The target is an HxlR family transcriptional regulator from Pseudomonadota.

Target sequence: MQASIDKIKDCPVMITIKAIGGKWKPRILWVLRDGPSNFGTLCRATGASQKMLARSLSELVKAGLIERRETQQGEVKLVIYSYTPKGKTLIPVLDLMGQWGERSLEAPHSSTTHDDFSTMDTVSA

Starting binder sequence: SEEELIEALKDYYFSEIVELMAQDGDKEEIREFLRELVDSYKGLPKEILEKIFDQMIEVLDDYFEEQ

The two are predicted to dock like this:
């Protein structure tokens, strides 16, 4: 959207993509939707290598979308990641992206078919 | 178990790297911090700890090479 604030060079969707786009950041955010998670669990759940995960997590932390929390558990600190309040505002967006993605696996193409609103054939098909 | 301890230690060490990267930390300062963290922990054999250190350094180097 080029008619927005003059400091924005991209459409509003691209603002979101710059913040959470790429191969790994959406996956990390998707996993954290179900609750806080540690580094190793995020690697396994997303399939990211340690290199890819560390980079993507640092970008999400720097953007203020997720935060770490640590507690002492024995001789090693336990560290988990969770959404910040700012990051939680993305959860409804991710849910809608997920719903769209799921429907794209079932629906043929962009006939402007409305998700669950207008058609029962997606549920029954 | 030793495997659970290794995993917990990796989780902690990688999360420290993540935090310092997010704060635009200097590569050499992060490396020195990691050296101290790994050296301060005595609950695992040295070979295992050094392998963990090497894995963390690979992540650190990769991050700054793409900067």
């Amino acid at each position: 959207m080029q008619a927005s604030i003059d400091k924005i060079k991209d459409c509003p969707v691209m603002i979101t993509i710059k913040a959470i786009g790429g191969k790994w950041k959406p996956r990390i955010l998707w996993v954290l939707r179900d609750g806080p998670s540690n580094f190793g669990t995020l690697c396994r759940a997303t399939g990211a290598s340690q290199k890819m995960l560390a980079r993507s997590l640092s970008e999400l932390v720097k953007a203020g979308l997720i935060e770490r929390r640590e507690t002492q558990q024995g001789e090693v600190k336990l560290v988990i990641y969770s959404y910040t309040p700012k990051g939680k505002t993305l959860i409804p967006v991710l849910d809608l992206m997920g719903q769209w993605g799921e429907r794209s696996l079932e629906a043929p193409h962009s006939s402007t078919t409305h998700d669950d609103f207008s058609t029962m054939d997606t549920v029954s098909a | 178990s030793e495997e659970e301890l290794i995993e917990a230690l990796k989780d902690y060490y990688f999360s420290e790297i993540v935090e310092l990267m997010a704060q635009d930390g200097d590569k050499e300062e992060i490396r020195e911090f990691l050296r101290e963290l790994v050296d301060s922990y005595k609950g695992l054999p040295k070979e295992i700890l050094e392998k963990i250190f090497d894995q963390m350094i690979e992540v650190l180097d990769d991050y700054f090479e793409e900067q």

All structures and binding effects described here are computed, not measured.

## Variant 1

The binder receives D11→N and F33→K. D11, in helix 1, lies against target F39 and hydrogen-bonds to target N38 and the G40 backbone. F33, in helix 2, has no lasting target contact.

With these substitutions, the binder is predicted to bind better, and this becomes the working design. N11 keeps the G40 bond and rests against N38 and F39, while K33 stays off the interface. Binder S15 gains a backbone hydrogen bond with target R68, and binder Y63 loses one with target R55. A neutral amide may suit this site, but either substitution could be responsible.

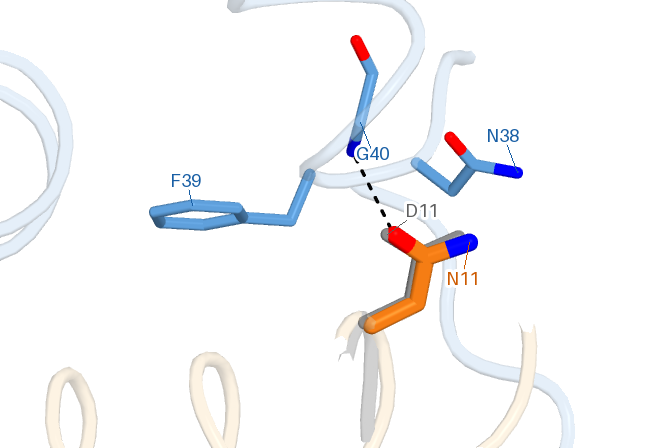
D11→N beside target N38, F39 and G40, with the old side chain gray, the new one orange and target residues blue. Only one of the repeated predictions is pictured each time, with dashes for its possible hydrogen bonds; a bond that most other predictions lack is treated as absent in the text.

## Variant 2

A8→W and V18→S both alter helix 1. A8 only grazes target V76 and K77, whereas V18 nestles among target A54, L57, S58 and Y81.

With both in place, the binder appears in the model to fall far short of the working design. No reliable bound structure emerges. Serine probably leaves a largely nonpolar pocket underfilled, though the bulky tryptophan could also interfere.

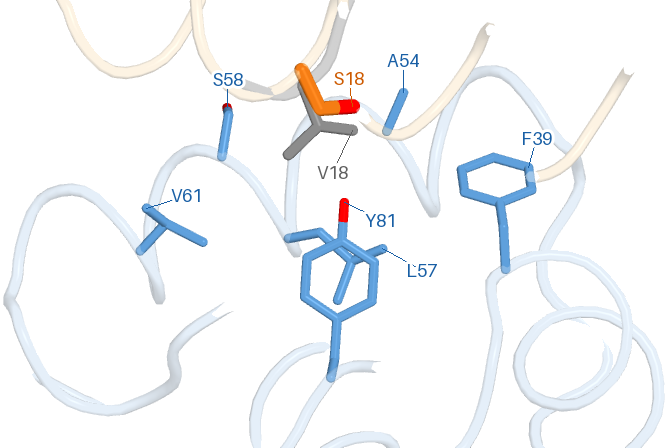
V18→S overlaid on the earlier design's pose, among target A54, L57, S58 and Y81.

## Variant 3

Next come N11→S and E16→K. N11 touches target N38, F39 and G40. E16, in helix 1, forms a salt bridge with target R68 but also sits near the negative target E70.

Predicted binding after these substitutions is greatly reduced. S11 retains only the G40 backbone bond. K16 pairs with E70 but brings positive charge against R68. That repulsion, the lost packing at position 11, or both may outweigh the new bridge.

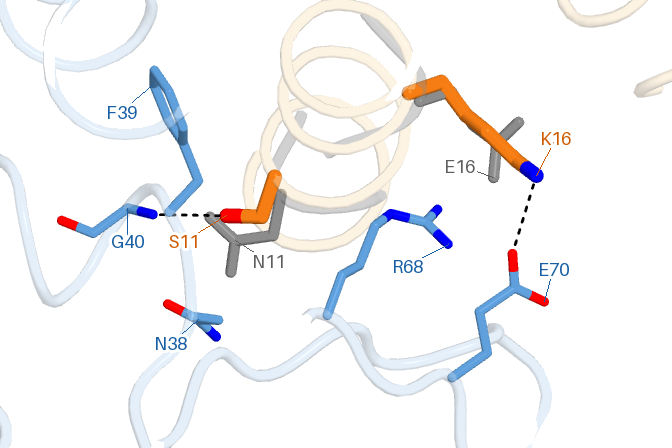
N11→S and E16→K with target N38, F39, G40, R68 and E70.

## Variant 4

This variant combines F14→L and Y41→V. F14, in helix 1, rests against target F39 and Q50. Y41, in a loop, brushes target E75 and V76.

If these substitutions are made, the binder is expected to bind worse. L14 reaches the same partners, but V41 loses touch with the target. Binder S15 trades its R68 bond for one to target Y81, and binder N11 loses target N38. Leucine may fit F39 less well than a flat ring does, although losing the tyrosine could also matter.

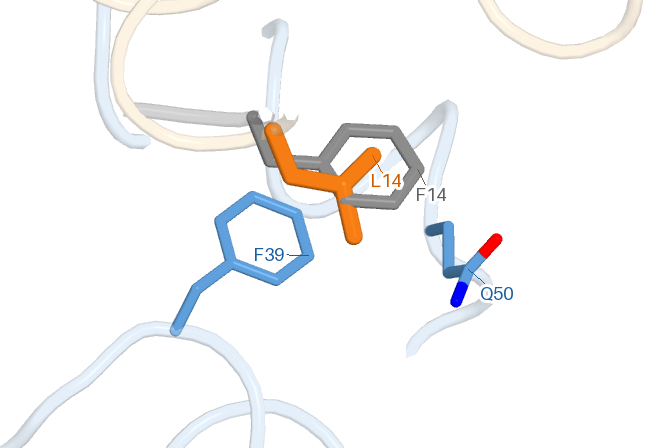
F14→L beside target F39 and Q50.

## Variant 5

Y12→F and A22→R both fall in helix 1. Y12 leans on target K77, and A22 sits against target S58, V61 and K62.

In the model, this pair leaves the binder far behind the working design, with its placement uncertain. Arginine plausibly crowds a site that fits alanine, and adds positive charge near K62. The missing tyrosine hydroxyl remains an alternative explanation.

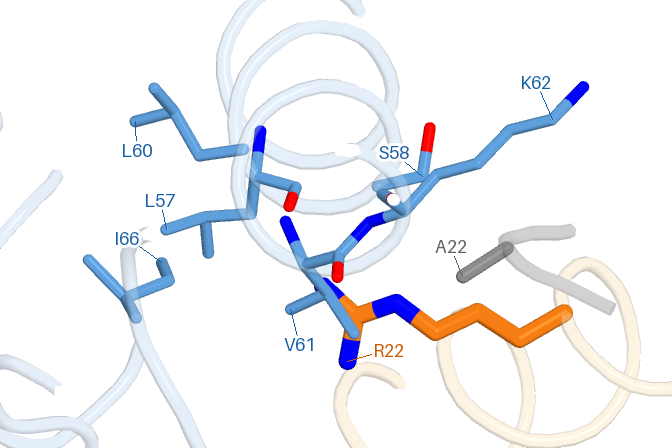
A22→R overlaid on the earlier design's pose, near target S58, V61 and K62.

## Variant 6

E7→A and M21→A shorten two helix 1 side chains. E7 makes a salt bridge with target R44, and M21 covers target A54 and S58.

Computed binding after this pair is much weaker. A7 leaves the target, and A21 only skims S58. Small gains elsewhere, including a backbone hydrogen bond between binder A22 and target S58, do not compensate. The lost bridge and the lost methionine packing are both plausible causes.

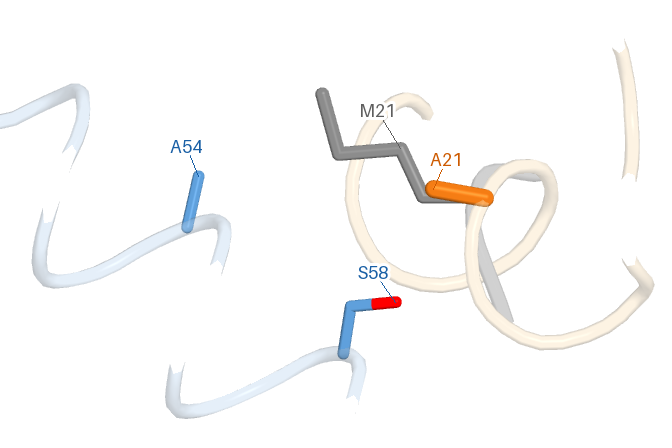
M21→A beside target A54 and S58.

## Variant 7

The substitutions are M21→K and V59→L. M21 lies over target A54 and S58, while V59, in helix 3, fits against target Q50 and K51.

If both are made, the binder is predicted to bind far worse, and no dependable complex is obtained. Lysine puts a charge where methionine offers nonpolar packing, and leucine may be too long for the space valine fills. Their effects cannot be separated.

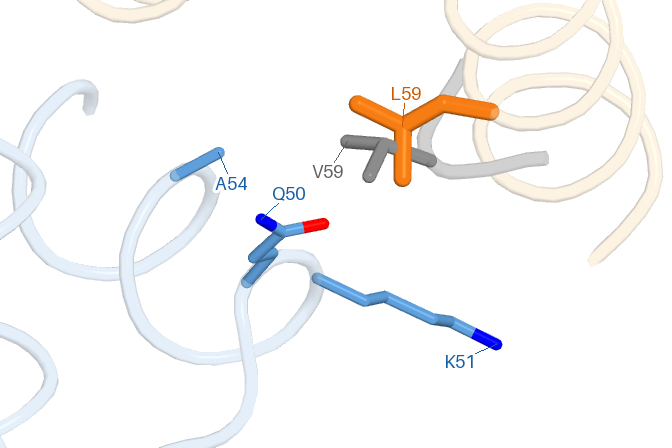
V59→L near target Q50, K51 and A54.

## Variant 8

Here E7→I accompanies Q55→S. E7 pairs with target R44, and binder Q55, in helix 3, makes slight contact with target Q50.

With these in place, the binder appears to match the working design in predicted binding, and neither is carried forward. Both new residues lack steady target contacts, and binder N11 and S15 lose their contacts with target N38 and R68, respectively. The R44 bridge therefore looks dispensable, which points to M21→A as the likelier problem in variant 6.

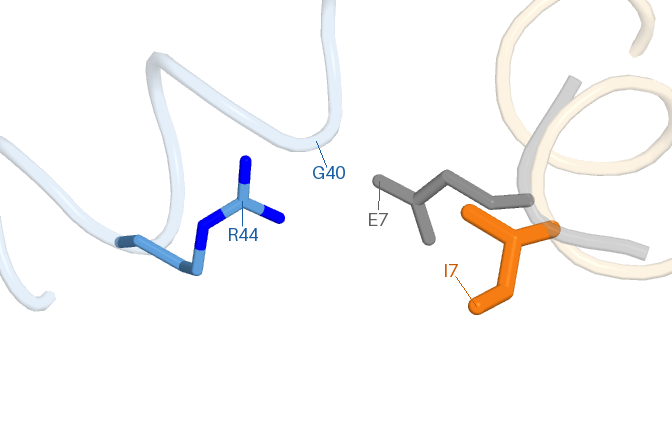
E7→I near target G40 and R44.

## Variant 9

F14→H joins V18→D. F14 contacts target F39 and Q50, and V18 occupies the pocket lined by target A54, L57, S58 and Y81.

Modelled binding after these substitutions is sharply reduced, and the binder cannot be placed reliably. Burying aspartate means stripping water from a charge without an obvious partner. That would fit the result with serine at position 18, though this variant alone cannot clear histidine.

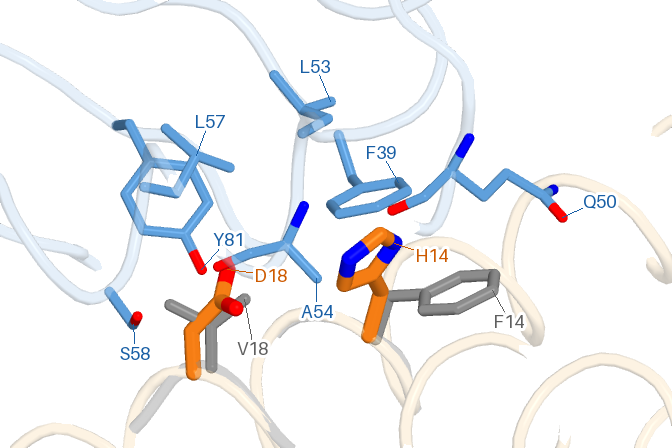
V18→D and F14→H overlaid on the earlier design's pose, near target F39, Q50, A54, L57 and Y81.

## Variant 10

F14→H now comes with D62→Y. F14 sits against target F39 and Q50, and D62, in helix 3, against target K51.

If this pair is introduced, the binder is expected to bind about equally well, so the working design stays. Both new residues keep their predecessors' partners. Binder S15 gains a hydrogen bond to target Y81, and binder Y63 regains its backbone bond with target R55. Histidine's flat ring seems an adequate substitute for phenylalanine, making V18→D the probable cause of the loss in variant 9.

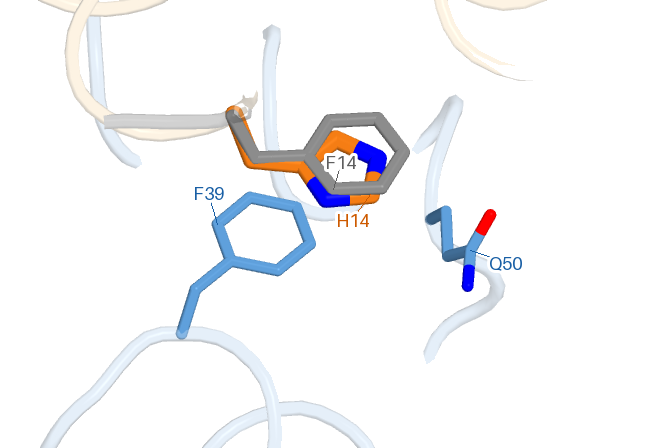
F14→H beside target F39 and Q50.

## Variant 11

K10→F and S15→Q change helix 1. K10 has no persistent target contact. S15 tucks against target V79 and Y81 and shares a backbone hydrogen bond with target R68.

With both present, the modelled binder greatly underperforms the working design and has no well-defined position. S15 faces the target's strands closely, so glutamine may simply not fit, although an effect of F10 cannot be excluded.

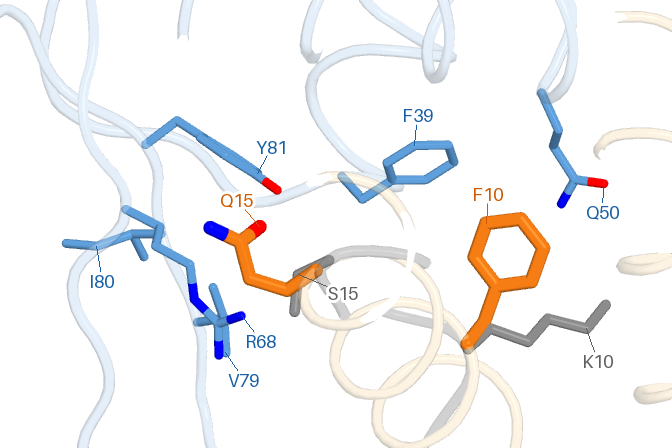
S15→Q and K10→F overlaid on the earlier design's pose, near target F39, R68, V79 and Y81.

## Variant 12

S15→I is paired with E66→H. S15 meets target R68, V79 and Y81, while E66, at the end of helix 3, lightly touches target R55.

Predicted binding after these changes is far lower, again without a trustworthy bound structure. A polar and a nonpolar replacement for S15 have now both accompanied large losses, suggesting that size is the constraint. Removing the acid near R55 could contribute too.

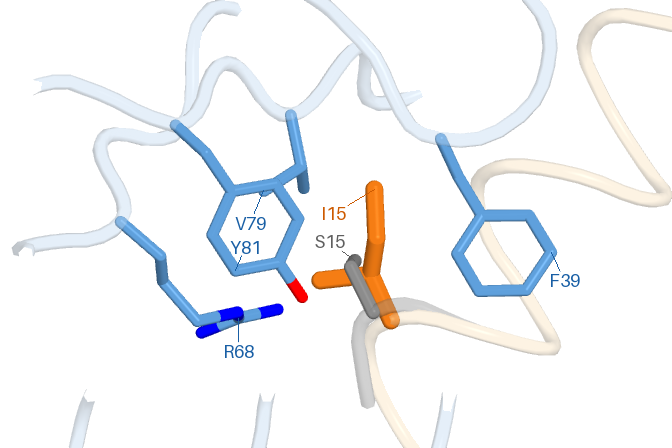
S15→I among target F39, R68, V79 and Y81.

## Variant 13

This variant carries F14→M and V59→A. F14 touches target F39 and Q50, and V59 touches target Q50 and K51.

If these substitutions are made, the binder is predicted to bind much worse. M14 keeps F39 but loses Q50, and A59 scarcely reaches either of valine's partners. Packing around Q50 thins from both sides, a likely reason for the loss that cannot be assigned to either substitution alone.

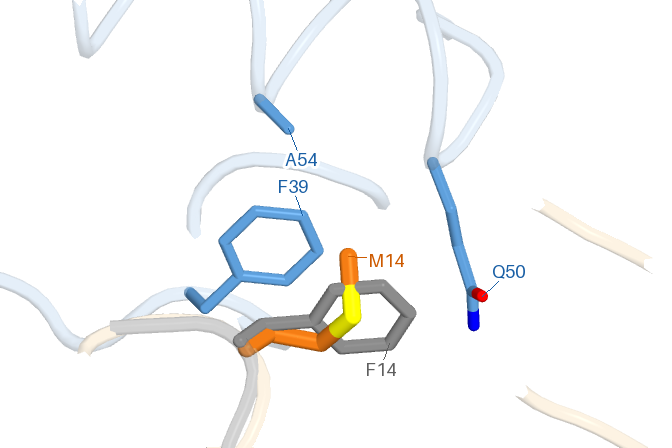
F14→M near target F39, Q50 and A54.

## Variant 14

Q55→E and M56→L are neighbors in helix 3. Binder Q55 just reaches target Q50, and M56 has no stable target contact.

With this pair in place, the binder is predicted to outbind the working design, and it takes over that role. E55 hydrogen-bonds to Q50, L56 stays off the interface, and binder D62 gains a backbone hydrogen bond with target R55. A carboxylate is a good acceptor for a glutamine amide, which may explain the gain, though L56 could help through the binder's own packing.

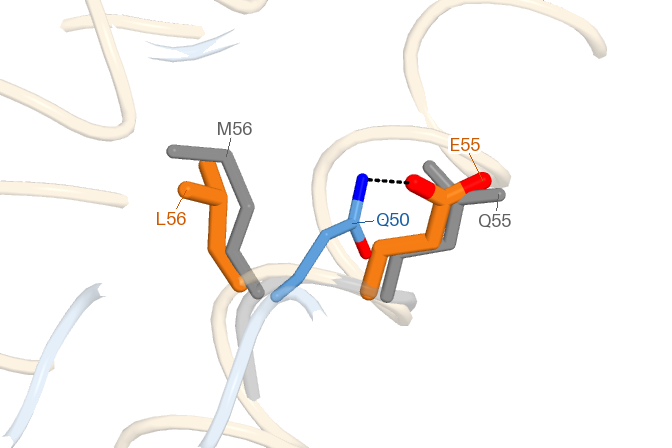
Q55→E and M56→L with target Q50.

## Variant 15

A8→Q comes with E16→Q. A8 skims target V76 and K77, and E16 bridges to target R68 while lying close to target E70.

Computed binding after these substitutions is essentially unchanged, and neither is kept. Q8 rests on target V76 and L78, while Q16 only brushes R68 and E70. Neutralizing position 16 removes an attraction and a repulsion together, which may roughly cancel, though Q8 could be masking a cost.

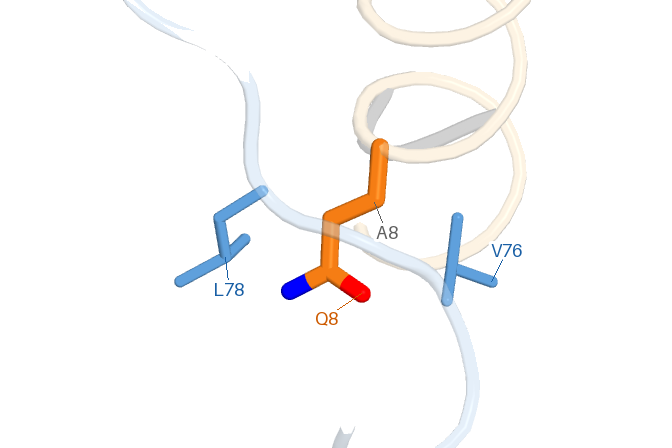
A8→Q beside target V76 and L78.

## Variant 16

A8→Q now accompanies E66→D. A8 has only slight contact with target V76 and K77, and E66 lies against target R55.

If both are made, the binder is expected to bind about as well as before, and the working design is retained. Q8 leans on V76, and D66 forms a salt bridge with R55. These contacts bring no clear gain, perhaps because both lie at the rim, where water competes for polar groups.

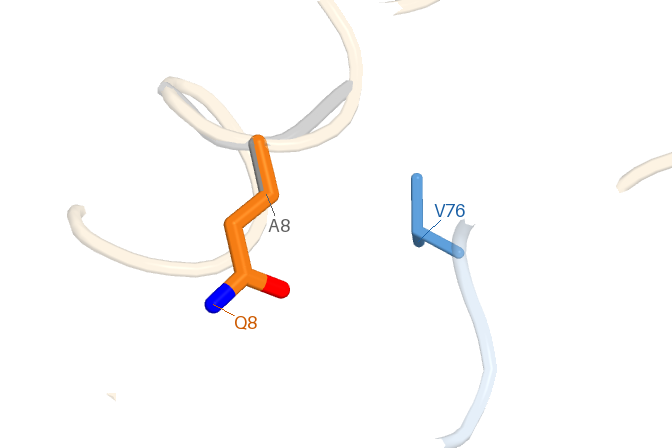
A8→Q beside target V76.

## Variant 17

F14→D and V18→A alter adjacent turns of helix 1. F14 contacts target F39 and Q50, while V18 is enclosed by target F39, A54, L57, S58 and Y81.

With these in place, the binder appears in the model to trail the working design badly, with no reliable placement. Swapping a ring for a charge and trimming the valine probably dismantles much of the nonpolar contact around F39.

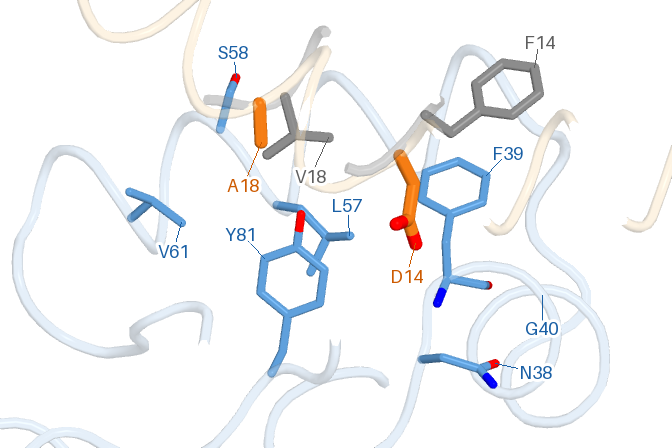
V18→A and F14→D overlaid on the earlier design's pose, near target F39, L57, S58 and Y81.

## The resulting design

The best design is variant 14, which carries D11→N, F33→K, Q55→E and M56→L. It is predicted to bind far better than the starting binder, with a confidently modelled interface.

Final binder sequence: SEEELIEALKNYYFSEIVELMAQDGDKEEIREKLRELVDSYKGLPKEILEKIFDELIEVLDDYFEEQ

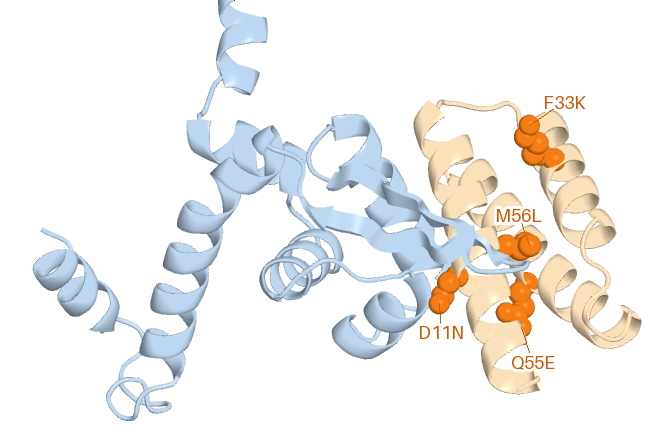
The final complex, with the target pale blue, the binder pale orange and side chains that differ from the start as orange spheres.

## What this target wants

Because substitutions come in pairs, preferences at single positions are inferences. The predictions favor a closely fitted helix 1. Binder V18 fills the pocket formed by target F39, A54, L57, S58 and Y81, and a flat ring at position 14, phenylalanine or histidine, meets target F39 and Q50. Binder M21 supplies nonpolar cover for target A54 and S58. Small residues appear to suit position 15, against target V79 and Y81, and position 22, against target S58 and V61.

In helix 3, the predictions favor valine at position 59, against target Q50 and K51. They also favor the pairs N11 with K33 and E55 with L56, in which N11 bonds to the target G40 backbone and E55 to target Q50.

Binder positions 7, 8 and 62 look more forgiving, as do glutamine at 16 and aspartate at 66. The predictions argue against shrinking or charging positions 18 and 21, enlarging 15 or 22, removing the ring at 14, resizing 59, or placing a positive charge at 16 beside target R68.